# Designing a minibinder for a Variovorax anti-sigma factor antagonist

The target is an anti-sigma factor antagonist from Variovorax.

Target sequence: MELRTEQLAEGIEKISLIGRLDSAGTQEIDMRFAALVATRKLLAVVDMSEVSFLASIGIRALITNARAQKQRGGEMALAGPPPLVADVLKVAGVDTIIPLYPDVDTAFSALKAGAE

Starting binder: SKEEIERGDSVMLLKILARLYSKTKSKKTKKRLKKLIKEDIENLRKFPNLSEETKKLIKEVKKLIAQ

Computed backbone of the complex, before any changes:
């Protein structure tokens, strides 16, 4: 499980998650994910296009970090999960809690429009 | 604390999943929600000092999905 980051614009970060968001995978990125989105205000696009599996602990991690960002006045959005992962998110009702977009460009445009 | 926040969010997730489980008529969706619920219960049990309210919730949700 890997985490990569890229600045898309001032105050807007892309956070790419790569691998399995199971117990081990979530633990591997937990501190770095929280440091990016739970300790400072930003607009975060979480690129899920390379997430291959999503368990309940991964769902909880997404919720925790999205709520932390919202409390700081920012926002976190999910982008581009593969079909099986997107289905898990929808079955769990996560798409009603965290904005979910088909791709990074759509998420970025939405977050940028909300900031301006 | 981080642990308290994570525990609280896992409780919130359990409530969401249980509500969806009760509302859906689809056997396929119920089976998938049951799996996610069981995983979330396992995650909750790893936290120390679960409140009486949380323990009661776990018991109620276990009854719900056992039907």

Every structure and binding outcome here is computed rather than measured.

## Polar contacts and the target's A92 patch

Design 1 carries E6->Y and D40->T. Binder E6 forms a salt bridge with target R60 but lies near the like-charged target D30, while binder D40 grazes target S56. Is this version a better binder than the template, meaning the best design so far?

Result: No, it is predicted to be far poorer, with no reliable pose. Losing the salt bridge may matter, but the two mutations cannot be separated here.

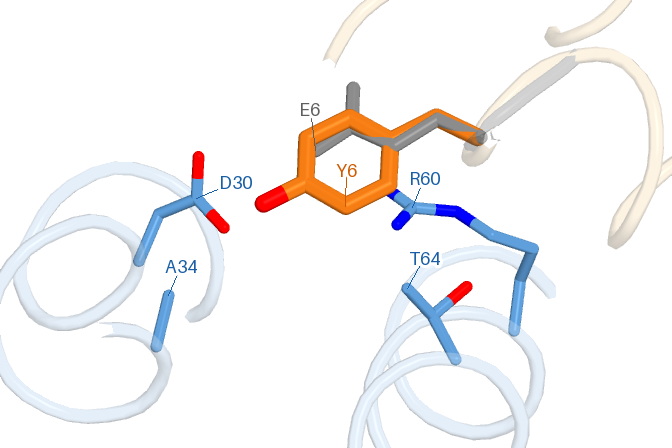
E6->Y overlaid on the template's pose, with the old side chain gray, the new one orange, and target D30, R60 and T64 blue. Dashes in these pictures mark polar contacts in a single prediction; the text counts only contacts that most of the models share.

Design 2 carries I16->L and K28->G. Binder I16, on helix 1, brushes target A92 and I97; binder K28, on helix 2, has no lasting contact. Do these mutations strengthen binding?

Result: Yes, predicted binding strengthens, and this becomes the template. L16 keeps those light contacts and also brushes target G93, while G28 makes no steady contact. So small a change hardly explains the gain.

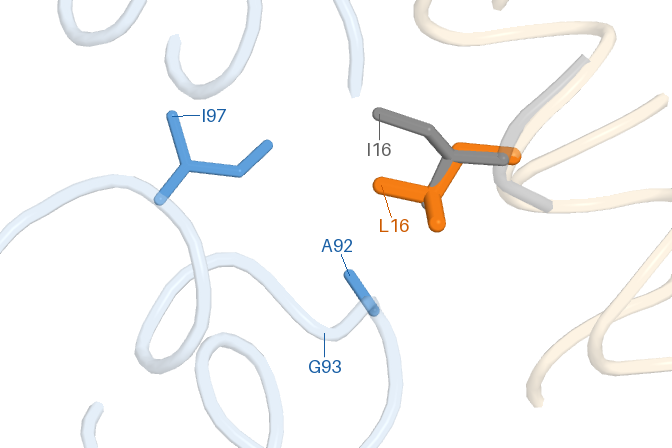
I16->L beside target A92, G93 and I97.

Design 3 carries D9->E and R32->Q. Binder D9 rests against target R60 and T64, hydrogen-bonding to T64 and pairing with target R67. Binder R32 forms a salt bridge with target D87 and lies against V91. What happens to affinity?

Result: Predicted affinity drops sharply, and the binder's placement is uncertain. Glutamate may be too long for aspartate's bonding geometry, though R32->Q could also contribute.

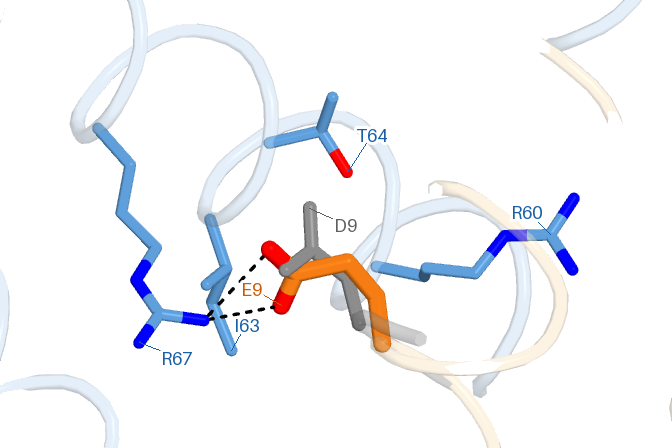
D9->E among target R60, I63, T64 and R67.

Design 4 carries E6->Y and R32->I, replacing the binder's salt-bridge partners for target R60 and D87. Would it bind any differently from the template?

Result: Yes, more strongly in the prediction, and both mutations are kept. Y6 lies against target D30, R60 and T64, and I32 against V91. Binder L36 gains contact with target I59, while binder K2 loses its salt bridge to D30. Less charge repulsion and more nonpolar packing may outweigh the lost bridges. In hindsight, D40->T is the likelier culprit in design 1, although the backgrounds differ.

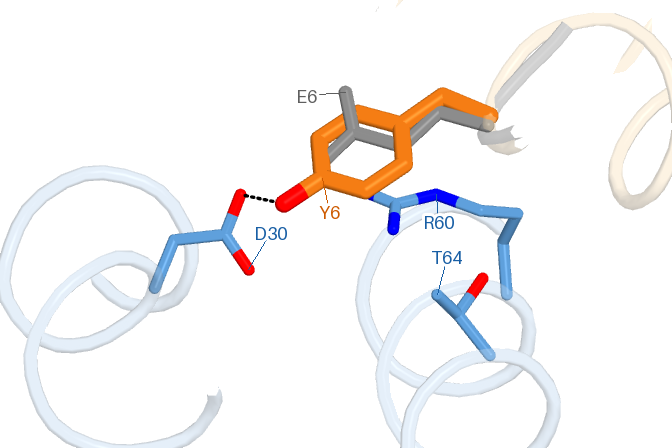
E6->Y beside target D30, R60 and T64.

## Helix 2 near target S56 and V91

Design 5 carries L16->V and D40->P. Binder L16 skims target A92, G93 and I97, and binder D40 skims target S56. Is this the better binder?

Result: No, it is computed to be much poorer and has no dependable pose. Proline may disrupt helix 2, and valine is both shorter and less suited to helices than leucine.

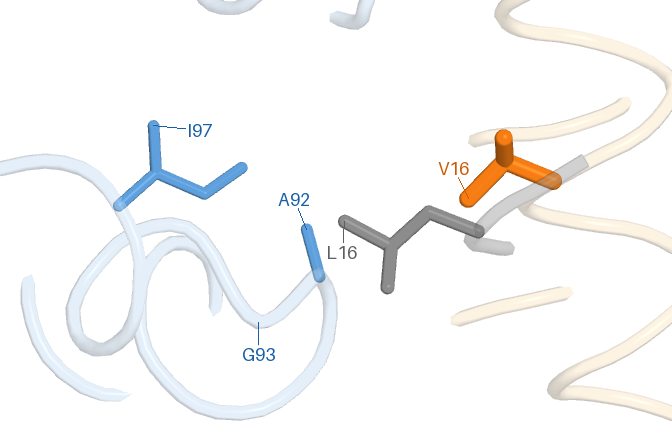
L16->V near target A92, G93 and I97.

Design 6 carries T29->W and L36->Q. Binder T29 touches target V91; binder L36 nestles against target I59 and V88 and has a backbone hydrogen bond with S56. Does this pair strengthen binding?

Result: No, modelled binding gets far weaker, with no clear pose. Polar glutamine probably suits that hydrophobic patch poorly, and tryptophan may crowd target V91.

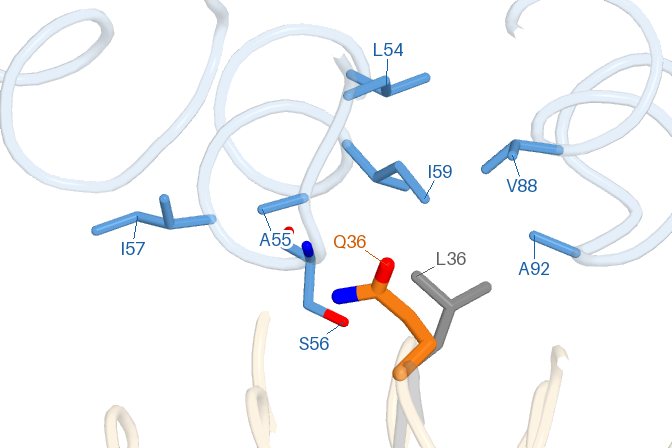
L36->Q overlaid on the template's pose, near target S56, I59 and V88.

## Helix 1 along target R60 to R67

Design 7 carries Y6->Q and L33->A. Binder Y6 spans target D30, R60 and T64, and binder L33 meets target V91. What do these mutations do to affinity?

Result: They greatly lower predicted affinity. Q6 retains only target R60, and A33 scarcely reaches V91. Binder D9 trades target R60 for I63. Both smaller side chains plausibly give up useful packing.

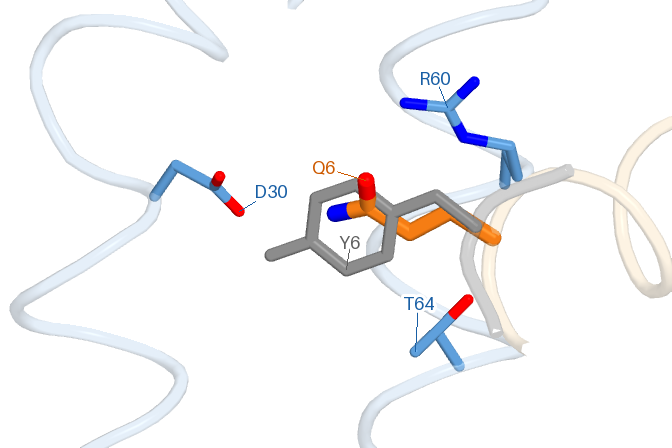
Y6->Q beside target D30, R60 and T64.

Design 8 carries D9->E and M12->L. Binder D9 bonds with target T64 and R67, while binder M12 lies along target I63 and R67. Would binding change?

Result: Yes, it is expected to be far weaker. E9 keeps the packing and salt bridge but loses the hydrogen bond to target T64. L12 leaves target I63 and only grazes R67. Preserving charge and hydrophobicity is apparently not enough when length and shape change.

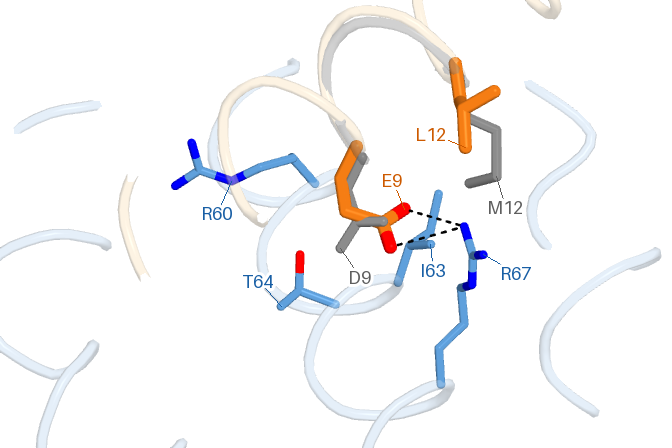
D9->E and M12->L with target R60, I63, T64 and R67.

## Contacts across both helices

Design 9 carries D9->N, L33->K, E39->K and D40->A. Binder D9 bonds with target T64 and R67, and binder L33 meets target V91. Binder E39 touches target A55 and hydrogen-bonds to the backbone of target S56, which binder D40 grazes. Is this version better than the template?

Result: No, it is predicted to bind far worse and cannot be placed reliably. Likely costs include the lost salt bridge and a charge beside hydrophobic V91, though neither is tested alone.

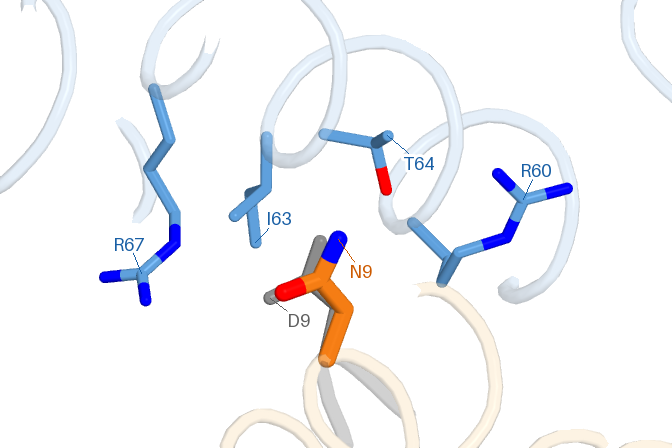
D9->N overlaid on the template's pose, among target R60, I63, T64 and R67.

Design 10 carries L17->F, L20->K, I32->L and L33->P. Binder L17 and L20 sit against target A92, and binder I32 and L33 against target V91. Do these mutations strengthen binding?

Result: No, computed binding weakens greatly. F17 only skims target I59 and A92. K20, L32 and P33 touch target V91, with L32 also reaching V88. Binder S10 gains a hydrogen bond to target R60, but binder Y6 loses target D30 and binder D9 loses R60. Binder L36 now touches target S56 without its backbone hydrogen bond. Proline may distort helix 2, or phenylalanine may shift the fit.

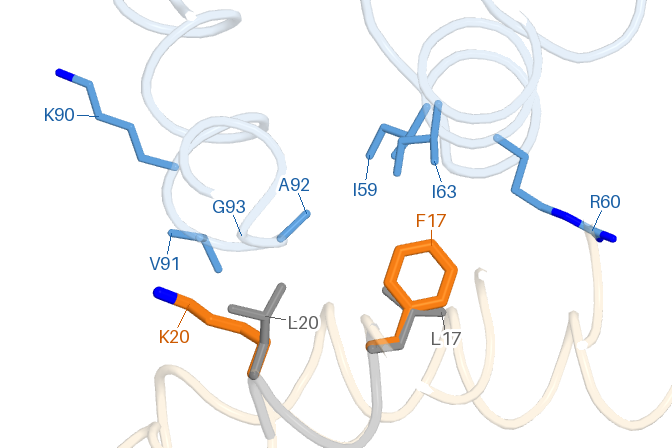
L20->K and L17->F near target I59, V91 and A92, with the old binder overlaid on the new pose.

Design 11 carries M12->F and E39->M. Binder M12 contacts target I63 and R67; binder E39 contacts target A55 and the S56 backbone. What is the effect on affinity?

Result: Predicted affinity falls steeply, leaving no trustworthy pose. Methionine is a poor substitute for a hydrogen-bonding glutamate, and a rigid ring may not fit where flexible M12 does.

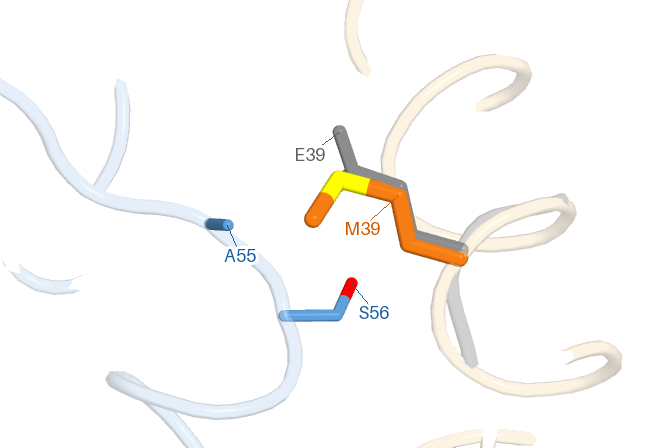
E39->M overlaid on the template's pose, beside target A55 and S56.

Design 12 carries L13->V and K35->I. Binder L13 presses against target S56 and I59, and binder K35 brushes target F53. Would this bind any differently?

Result: Yes, far more weakly in the model, with its position unresolved. Valine may fall short of the surface leucine covers, although K35->I could share the blame.

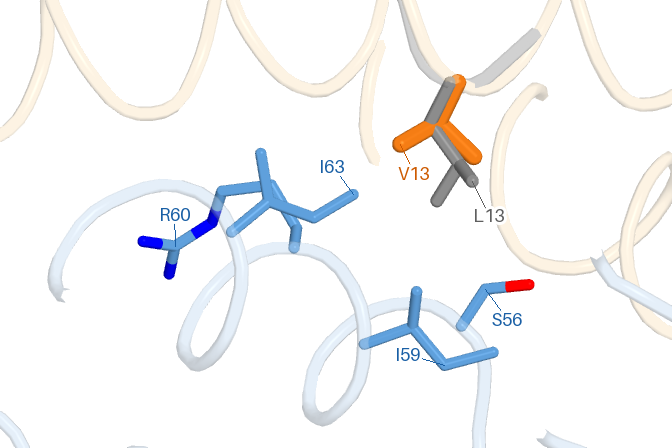
L13->V overlaid on the template's pose, near target S56, I59, R60 and I63.

Design 13 carries D9->E and D40->K. Binder D9 links target T64 and R67, while binder D40 lightly touches target S56. Is this a better binder?

Result: No, it is predicted to be much poorer, without a convincing pose. D9->E now fares badly with three different partners, which suggests, without proving, that the extra length is harmful.

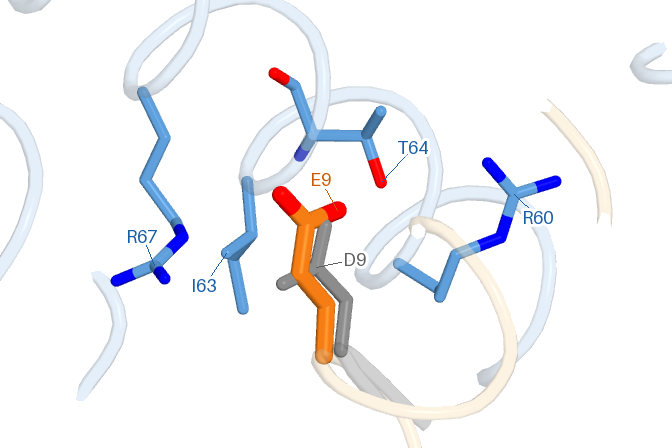
D9->E overlaid on the template's pose, facing target R60, I63, T64 and R67.

Design 14 carries D9->W, L13->Q, L17->I and L36->T. Binder D9 bonds with target T64 and R67, and the three leucines together cover target S56, I59, V88 and A92. Does binding strengthen?

Result: No, it is expected to weaken severely, and no reliable pose emerges. Removing the salt bridge while making the hydrophobic face more polar is probably costly.

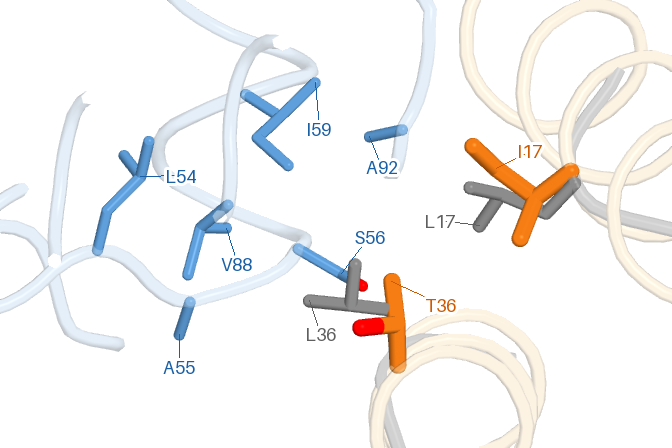
L36->T and L17->I overlaid on the template's pose, near target S56, I59, V88 and A92.

## Around target A55 to I57

Design 15 carries E39->H and N43->S. Binder E39 touches target A55 and hydrogen-bonds to the S56 backbone, while binder N43 rests on target I57. What does this pair do to affinity?

Result: It sharply lowers computed affinity, and the pose is uncertain. Histidine may miss the hydrogen-bond geometry, and serine may be too short to reach target I57.

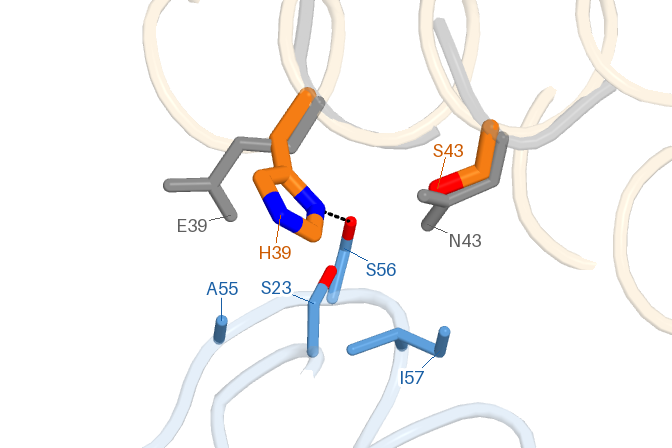
E39->H and N43->S near target A55, S56 and I57.

Design 16 carries S10->Y, L20->N, T29->K and E39->Q. Binder S10 grazes target R60, binder L20 and T29 meet target A92 and V91 respectively, and binder E39 engages target A55 and S56. Would it bind differently from the template?

Result: Yes, it is predicted to bind more strongly, and all four mutations are kept. Y10 covers target I57 and R60, N20 hydrogen-bonds to the target A92 backbone, and K29 still meets V91. Q39 lies against target A55 and S56 and preserves the backbone hydrogen bond. Binder D9 and L13 gain target I63, while binder N43 loses I57. Added aromatic packing and backbone bonding may both help, but no single mutation can be credited.

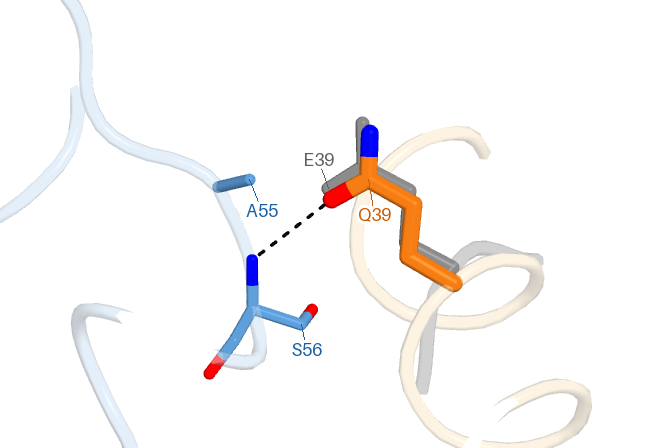
E39->Q beside target A55 and S56.

## What the target wants at its interface

Design 16 is the best overall, predicted to bind far better than the start, with a confidently modelled interface. It combines E6->Y, S10->Y, I16->L, L20->N, K28->G, T29->K, R32->I and E39->Q.

Final binder: SKEEIYRGDYVMLLKLLARNYSKTKSKGKKKILKKLIKQDIENLRKFPNLSEETKKLIKEVKKLIAQ

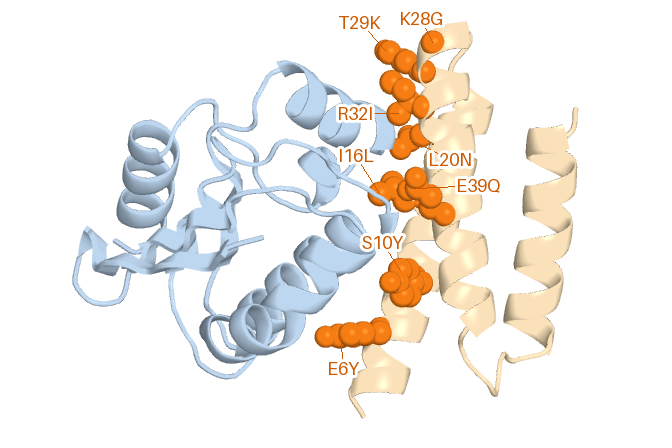
The final complex, with the target pale blue, the binder pale orange and side chains that differ from the start as orange spheres.

On binder helix 1, the predictions favor aspartate at 9 to bond with target T64 and R67, tyrosines at 6 and 10 around target R60, and flexible methionine at 12. They favor binder leucines at 13, 16, 17, 33 and 36, plus isoleucine at 32, over the nonpolar target surface formed by I59, I63, V88 and V91 to G93. Exposed target backbone appears to suit polar binder side chains: asparagine at 20, and glutamine or glutamate at 39.

The predictions disfavor replacing binder D9, shrinking the leucines at 13, 33 and 36 or making them polar, and putting proline in helix 2. Every design that replaces binder D40 also fares poorly, which its faint contact does not explain. Because the mutations always come in groups, each of these preferences is an inference.